Substitutions in a nanobody directed at Mycoplasma genitalium holo-[acyl-carrier-protein] synthase

The starting design is a 124-residue nanobody (VHH) that sits against a largely helical surface of holo-[acyl-carrier-protein] synthase, using all three complementarity-determining regions (CDRs) and part of its framework. All structures and effects described here come from computational prediction, and none is measured. Residues are numbered sequentially along each chain, without an antibody numbering scheme.

Target sequence: MVVGIGIDVVQLKRFLTLVETSDCFAKRLLTSNELNSYWKLNNNQRANFLAVHWTLKEAIYKATSHIKPLFTKLEIYKLNNQYRCEFIQNINLLLSVSYTNCHVSAICLAQQNG

Starting design: QVQLQESGGGLVQPGGSLRLSCAASGFTLRDYEMSWVRQAPGEGREWVSGIYPGDGITDYADSVKGRFTIARDNVKNTLYLLMDSLKSDDTAVYYCAKVVFDARSGGLDVDVSWGQGTQVTVSS

Folding the sequences together gives this model.
């Protein structure tokens, strides 16, 4: 049963300034595991990483607004080239991301299994 | 009106030390996130170090950790970057930056006030 849907779209350029001027946004967005991966990246890769994770976590938040999940506790990972996020018991999240040179978009479908 | 003025740059040999200063006017340094950002010729800007408002928690890019120290003098309203063990890779224009996140964007957009920069050249 679908219990929520969320969509978000952001401009990649907005994240370049964040990466170049502060580590604060990353620390408030990413889990500990995601931060470990993030620090291994160069600035352009970091900007893309933040854009993808922000857009996905915004889409998740919009789909699950009655729960109000914390972004630093939403761990995003890839399995079989699909983005996944372990959420709460009985709710599955279906995630998809699309890119242009300039934008990242993400969608989340929240399903309750009983 | 916010003004930031950097000073203390210069030519230094590898292994040397410099102290950069950033005199701030028009705002109280303690109330804002402040950063040092550098730009080498032909490169993008690189965040070097930051100090958070209030109790002054600090952080550093991995490339400078253990060699550079950011500090704040709230009486003089001045930000410092103490640079030790300088390498040729540290050659850049160093900027002091006041960083403010735009609340209307949920913190996504950032408004940055820059100084004019001070040149650091590390050459053998």
């Amino acid at each position: 049963m679908v219990v929520g849907i969320g969509i978000d779209v952001v401009q990649l350029k907005r994240f370049l300034t964040l990466v170049e001027t502060s580590d604060c946004f990353a620390k408030r967005l990413l889990t500990s595991n995601e931060l470990n991966s993030y620090w291994k990246l160069n600035n352009n890769q970091r900007a893309n990483f933040l854009a993808v994770h922000w857009t996905l976590k915004e889409a998740i938040y919009k789909a699950t607004s009655h729960i109000k999940p914390l972004f630093t506790k939403l761990e995003i990972y890839k399995l079989n080239n699909q983005y996944r996020c372990e959420f709460i018991q009985n709710i599955n999240l279906l995630l998809s991301v699309s890119y242009t040179n300039c934008h990242v978009s993400a969608i989340c479908l929240a399903q309750q299994n009983g | 009106q916010v003004q930031l003025q950097e000073s203390g740059g210069g030519l230094v040999q590898p292994g040397g030390s410099l102290r950069l200063s950033c005199a701030a006017s028009g705002f109280t340094l303690r109330d804002y996130e402040m950063s040092w950002v550098r730009q080498a010729p032909g490169e993008g800007r690189e965040w070097v170090s930051g100090i958070y408002p209030g109790d002054g928690i600090t952080d550093y890019a991995d490339s400078v950790k253990g060699r550079f120290t950011i500090a704040r003098d709230n009486v003089k309203n001045t930000l410092y970057l103490l640079m030790d063990s300088l390498k040729s890779d540290d050659t850049a224009v160093y900027y002091c930056a006041k960083v403010v996140f735009d609340a209307r964007s949920g913190g996504l957009d950032v408004d940055v006030s820059w100084g004019q920069g001070t040149q650091v050249t590390v050459s053998s």

In CDR3, Phe101, Leu108 and Val110 cover a patch that includes target Phe15, Leu18, Phe25 and Trp54, while Val99, Val112 and framework Trp114 gather around target Thr21. Binder Glu33, Ser35, Arg45 and Trp47 engage the target stretch from Glu20 to Asp23. In CDR2, Tyr52 and Asp59 both meet target Asp23. Each trial modifies the current lead, initially this design, and is compared with it.

Trial 1. Gly107Arg is predicted to weaken binding and is not kept. The CDR3 glycine only grazes target Leu18 and Phe25, and the variant cannot be placed on the target reliably. A long side chain may disturb the loop in this design, but the contacts establish no cause.

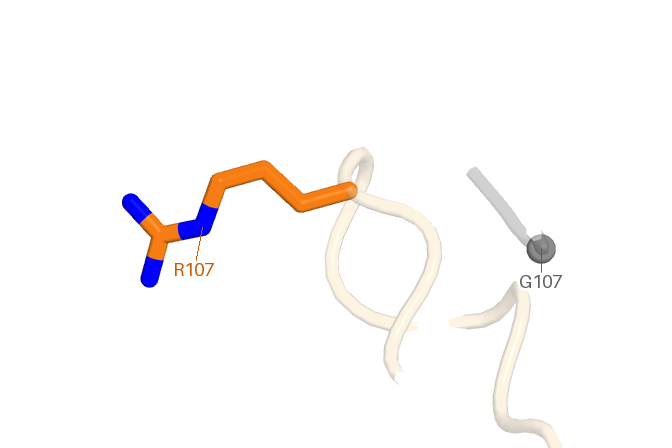
Gly107Arg overlaid on the earlier pose, with the old residue gray and the new orange; target residues, otherwise blue, are too distant to be drawn. Only one of the repeated predictions is pictured each time, with dashes for its possible hydrogen bonds; the description keeps to bonds found in a majority of the models.

Trial 2. For Val112Thr, the predicted effect is negative, and valine stays. This CDR3 residue rests against target Thr21, whereas the variant has no dependable binding geometry. Threonine has nearly the same shape but replaces a methyl with a hydroxyl, suggesting that the contact favors a nonpolar surface.

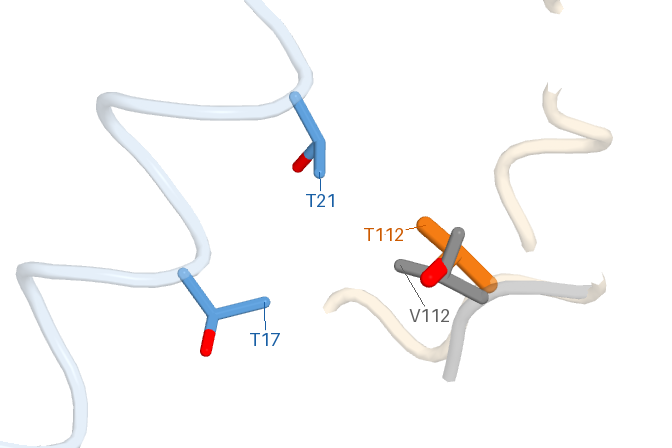
Val112Thr overlaid on the earlier pose, with target Thr17 and Thr21.

Trial 3. Ser35Leu + Asp59Gly is expected to be a weaker binder and is set aside. Ser35 in CDR1 hydrogen-bonds to the backbone of target Thr21, and Asp59 in CDR2 forms a salt bridge with target Lys27. Neither replacement has a side chain capable of those bonds. The variant's placement is uncertain, and the two effects cannot be separated.

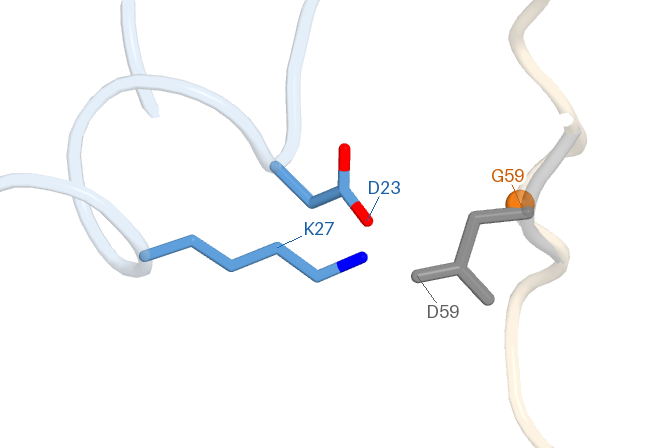
Asp59Gly overlaid on the earlier pose, with target Asp23 and Lys27.

Trial 4. Phe101Ile is predicted to strengthen binding, and the variant becomes the current lead. In CDR3, phenylalanine contacts target Leu18 and Cys24; isoleucine keeps Leu18 and exchanges Cys24 for Phe25. Binder Trp47 also gains packing against target Glu20. The smaller, branched side chain probably fits this hydrophobic patch better.

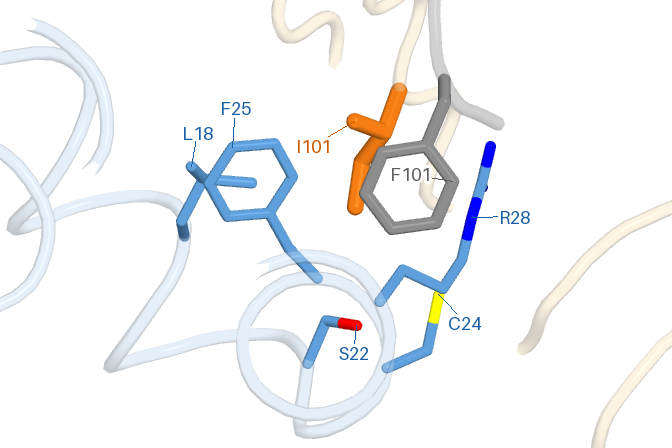
Phe101Ile with target Leu18, Ser22, Cys24, Phe25 and Arg28.

Trial 5. With Gly107Arg + Asp109Tyr, predicted affinity is higher, and both substitutions are carried forward. Position 107 only brushes target Trp54 before and after, while Tyr109 gives up the aspartate's salt bridge to target Arg14 and finds no lasting partner. The gains lie elsewhere in CDR3: Ala103 meets target Phe25, and Ser105 hydrogen-bonds to target Glu58 and lies against Tyr61. The loop appears to settle differently. Gly107Arg alone is unfavorable in the starting design, but neither substitution is tested singly in this background, so the credit belongs to the pair.

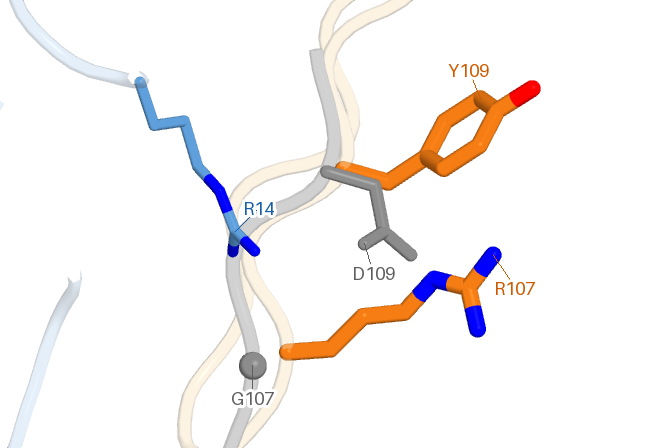
Gly107Arg + Asp109Tyr with target Arg14.

Trial 6. Ile57Thr leaves predicted affinity about the same, and the current lead stands. Neither side chain at this CDR2 position makes a persistent target contact, which probably explains why the added polarity matters little.

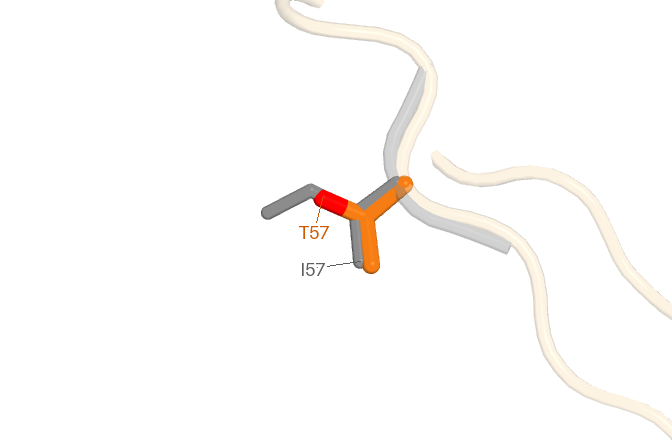
Ile57Thr, with no target residue near enough to be drawn.

Trial 7. The predicted effect of Asp59Thr is positive, and it joins the current lead. The CDR2 aspartate pairs with target Lys27 but also holds a negative charge beside target Asp23. Threonine loses the salt bridge, stays against Asp23 and forms a hydrogen bond to it. Replacing repulsion with a neutral hydrogen-bond donor appears to outweigh the lost ion pair.

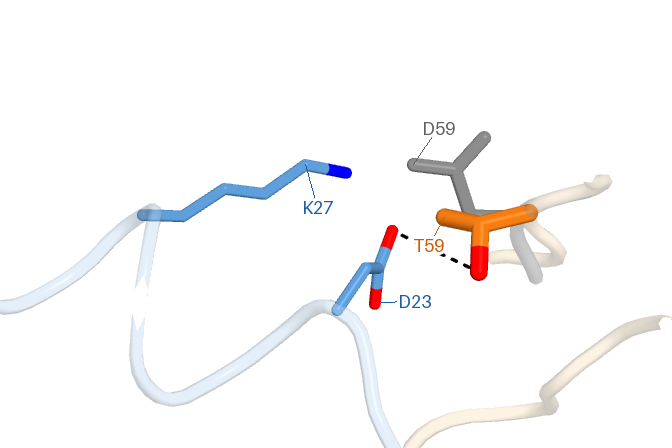
Asp59Thr with target Asp23 and Lys27.

Trial 8. With Tyr52Arg, predicted affinity is lower, so tyrosine is retained. In CDR2, it hydrogen-bonds to target Asp23 and leans on Cys24. Arginine could in principle pair with Asp23, yet it makes no stable target contact. Complementary charge seems of little use without suitable geometry.

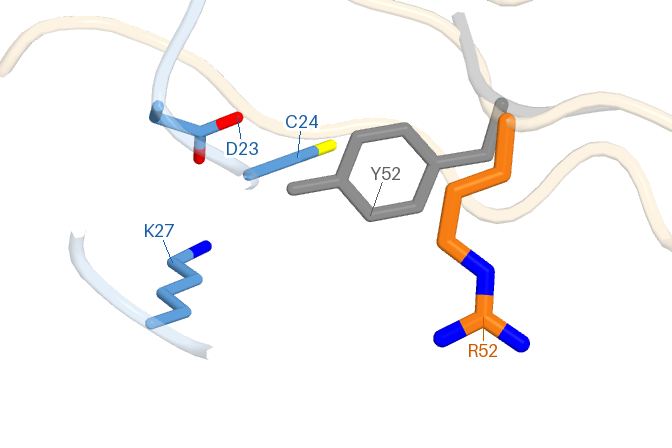
Tyr52Arg with target Asp23, Cys24 and Lys27.

Trial 9. The predicted effect of Arg107Thr is roughly neutral, and arginine remains. It makes only glancing contact with target Trp54 and Glu58, and threonine likewise skims Trp54. The current lead therefore seems not to depend on a positive charge at this CDR3 position.

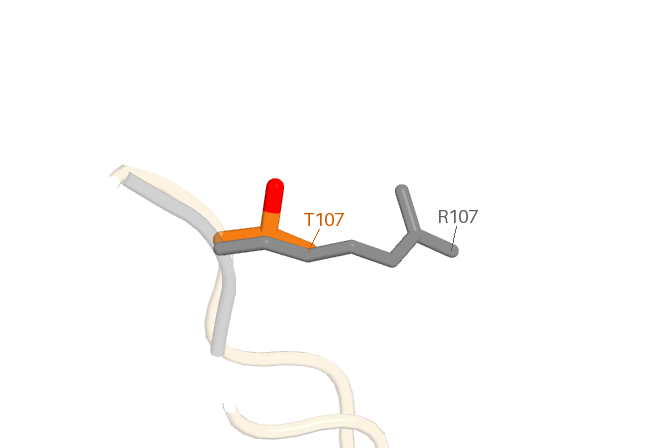
Arg107Thr, with no target residue near enough to be drawn.

Trial 10. Ala103Tyr + Val110Gly is expected to be a much weaker binder and is dropped. In CDR3, Ala103 sits against target Phe25 and Trp54, and Val110 against target Arg14, Thr17 and Leu18. No reliable arrangement emerges for the variant. Tyrosine may crowd the first site, while glycine may leave a gap at the second and loosen the loop; either or both could be responsible.

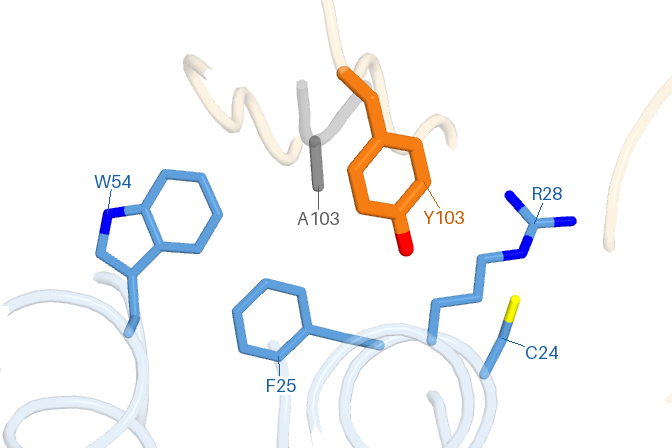
Ala103Tyr with target Cys24, Phe25, Arg28 and Trp54.

Trial 11. Thr59Asp + Leu108Phe is predicted to weaken binding, and neither substitution is kept. Asp59 regains the salt bridge to target Lys27 but again brings like charge to Asp23. Phe108 touches the same target residues as leucine (Arg14, Phe15, Leu18, Phe25 and Trp54) but lacks its backbone hydrogen bond to Arg14. Binder Trp47 also loses its packing against target Glu20. Reversing trial 7 probably contributes, leaving the effect of phenylalanine itself unresolved.

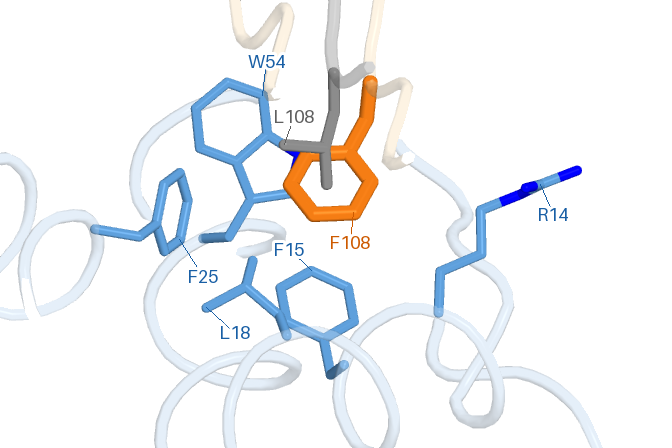
Leu108Phe with target Arg14, Phe15, Leu18, Phe25 and Trp54.

Trial 12. For Val110Asn, predicted affinity is far lower, and the current lead is unchanged. Valine lies along a target helix at Arg14, Thr17 and Leu18, whereas the variant cannot be positioned with confidence. A polar amide is costly to bury without hydrogen-bond partners and is probably a poor match for Leu18.

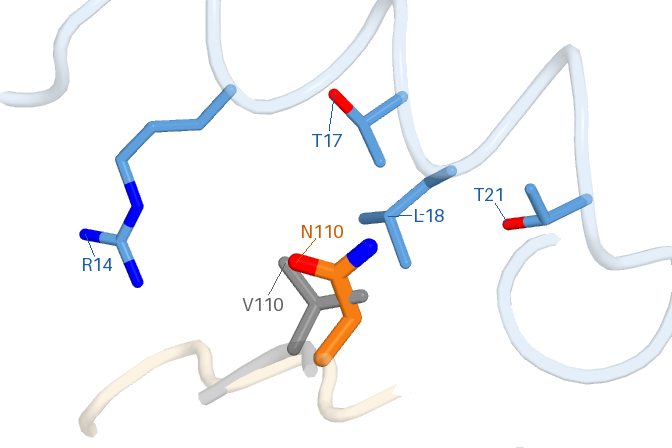
Val110Asn with target Arg14, Thr17, Leu18 and Thr21.

Trial 13. Ser105Met is expected to bind about as well as the current lead and is not adopted. Methionine preserves the CDR3 contact with target Tyr61 but loses serine's hydrogen bond to Glu58. Either that bond contributes little, or the larger nonpolar side chain compensates for it.

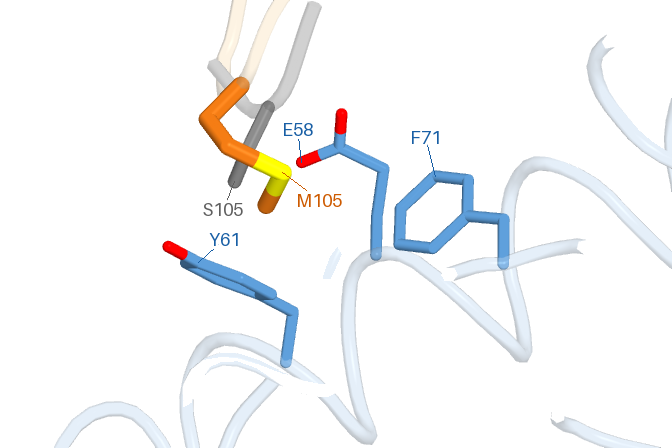
Ser105Met with target Glu58, Tyr61 and Phe71.

Trial 14. Val110Asp has a strongly negative predicted effect and is discarded. Although valine's neighbors include the positively charged target Arg14, the aspartate variant adopts no well-defined position on the target. The cost of stripping water from a carboxylate beside target Leu18 plausibly exceeds any attraction to the arginine.

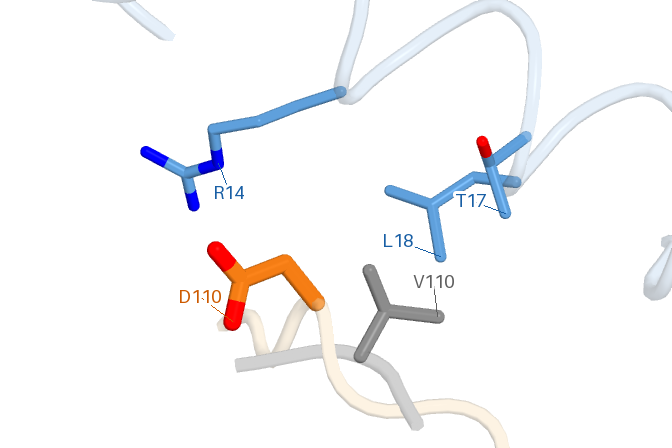
Val110Asp with target Arg14, Thr17 and Leu18.

Trial 15. Val110Phe is predicted to weaken binding greatly, so valine stays. Phenylalanine still reaches target Thr17 and Leu18 but loses Arg14. Together with the asparagine and aspartate results, this suggests that the site selects for compact shape as well as hydrophobicity.

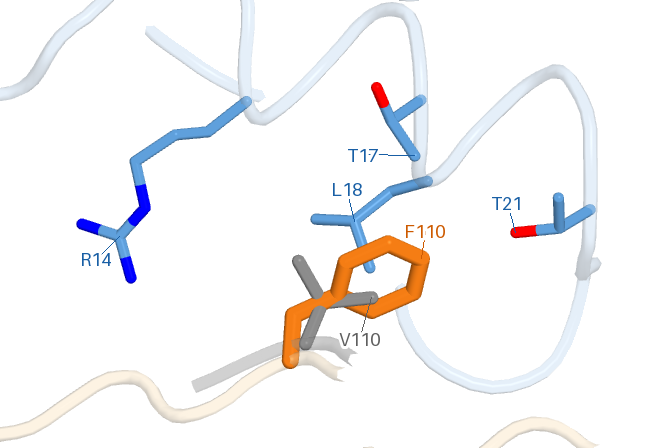
Val110Phe with target Arg14, Thr17, Leu18 and Thr21.

Trial 16. For Ala103Leu + Arg107Trp, the predicted effect is negative, and the pair is not retained. Leu103 keeps alanine's contacts with target Phe25 and Trp54 and adds Arg28. Trp107 lacks even the marginal contacts of arginine, and binder Ser105 loses its hydrogen bond to target Glu58. Trial 13 suggests that this bond can be spared, so the added bulk may disturb CDR3 more broadly; which substitution matters is unclear.

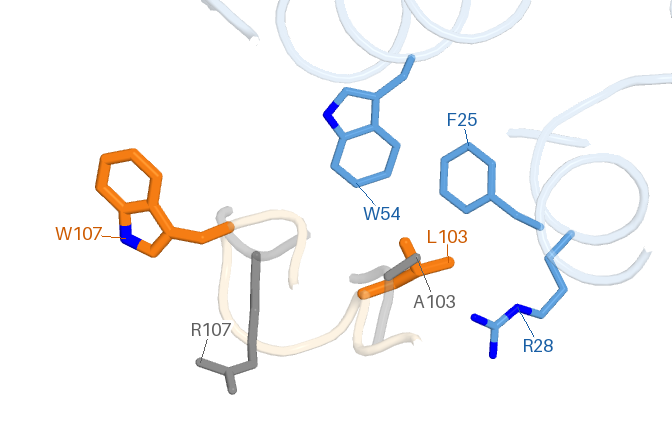
Ala103Leu + Arg107Trp with target Phe25, Arg28 and Trp54.

Trial 17. With Ile101Asp, predicted affinity is much lower, and isoleucine is kept. Aspartate forms a salt bridge with target Arg28 but abandons Leu18 and Phe25, and binder Leu108 loses its packing against target Arg14. The new ion pair apparently cannot repay the loss of hydrophobic contact.

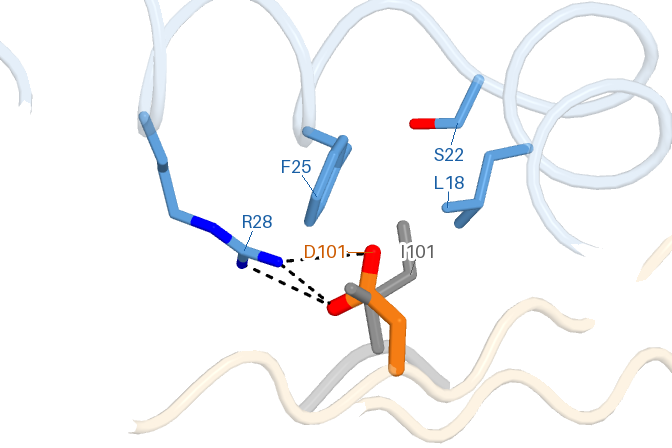
Ile101Asp with target Leu18, Ser22, Phe25 and Arg28.

Trial 18. Ser105Gly + Gly106Ala is expected to be a far weaker binder and is rejected. In the current lead, Ser105 and the Gly106 backbone both hydrogen-bond to target Glu58, and the serine also touches target Tyr61. The variant's binding mode is unresolved. Glycine permits backbone angles that other residues disfavor, so shifting it may reshape this part of CDR3, although loss of the serine side chain could also contribute.

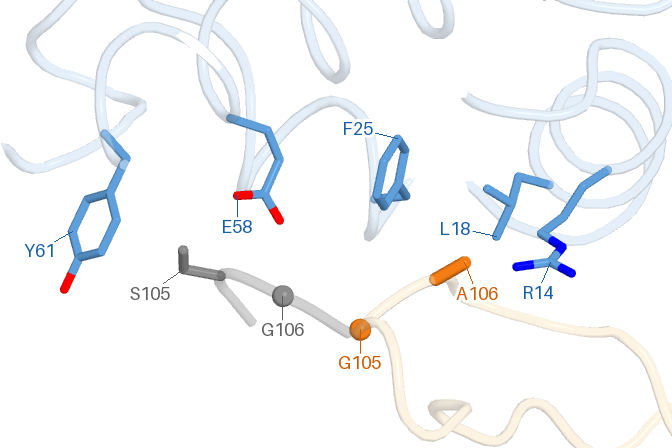
Ser105Gly + Gly106Ala overlaid on the earlier pose, with target Arg14, Leu18, Phe25, Glu58 and Tyr61.

Trial 19. Tyr52His is predicted to weaken binding and is not carried forward. Histidine maintains the CDR2 contact with target Cys24 but not the hydrogen bond to Asp23. Arginine loses that bond too, suggesting that tyrosine's ring holds its hydroxyl at a particularly suitable reach.

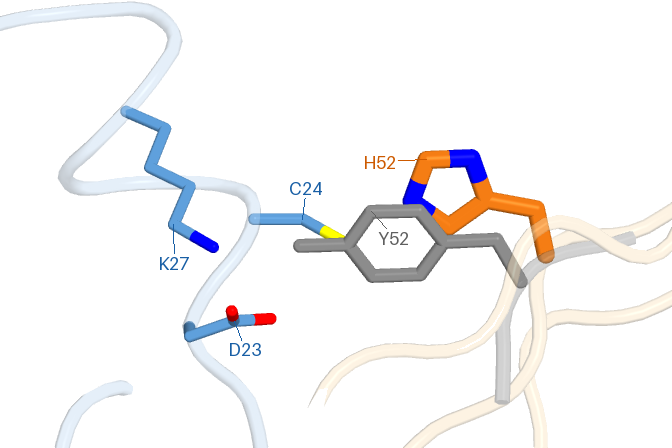
Tyr52His with target Asp23, Cys24 and Lys27.

The best design overall is the one reached in trial 7, carrying Asp59Thr + Phe101Ile + Gly107Arg + Asp109Tyr. Its predicted affinity is far higher than that of the starting design, and its interface is modelled with confidence.

Final design: QVQLQESGGGLVQPGGSLRLSCAASGFTLRDYEMSWVRQAPGEGREWVSGIYPGDGITTYADSVKGRFTIARDNVKNTLYLLMDSLKSDDTAVYYCAKVVIDARSGRLYVDVSWGQGTQVTVSS

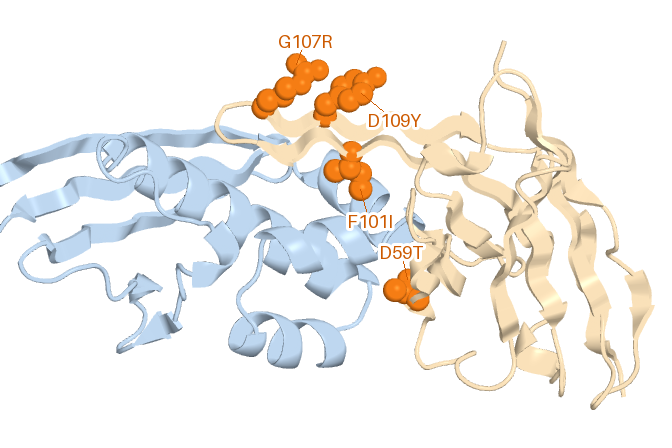
The whole final complex, with the target pale blue, the binder pale orange and the side chains that differ from the start as orange spheres.

The predictions favor a binder that covers the target's hydrophobic patch around Leu18, Phe25 and Trp54 with aliphatic CDR3 side chains: Ile101, Ala103, Leu108 and Val110. Isoleucine is preferred to phenylalanine or aspartate at 101, and valine is strongly preferred to the polar, charged and aromatic alternatives tried at 110. Larger residues at 103 and 108, and changes to Gly106, are unfavorable in paired substitutions but untested alone. Arg107 and Tyr109 are favored as a pair, probably through loop shape, while threonine at 57 or 107 and methionine at 105 are tolerated.

Around target Thr21, the predictions favor nonpolar Val112, alongside the unvaried contacts of binder Val99, Trp47 and Trp114. At target Asp23 they favor neutral hydroxyl donors, binder Tyr52 and Thr59, over a shorter or charged substitute at 52 or an acid at 59. Above all, they argue against putting charge into the hydrophobic patch at 101 or 110, even where a target arginine offers a salt bridge.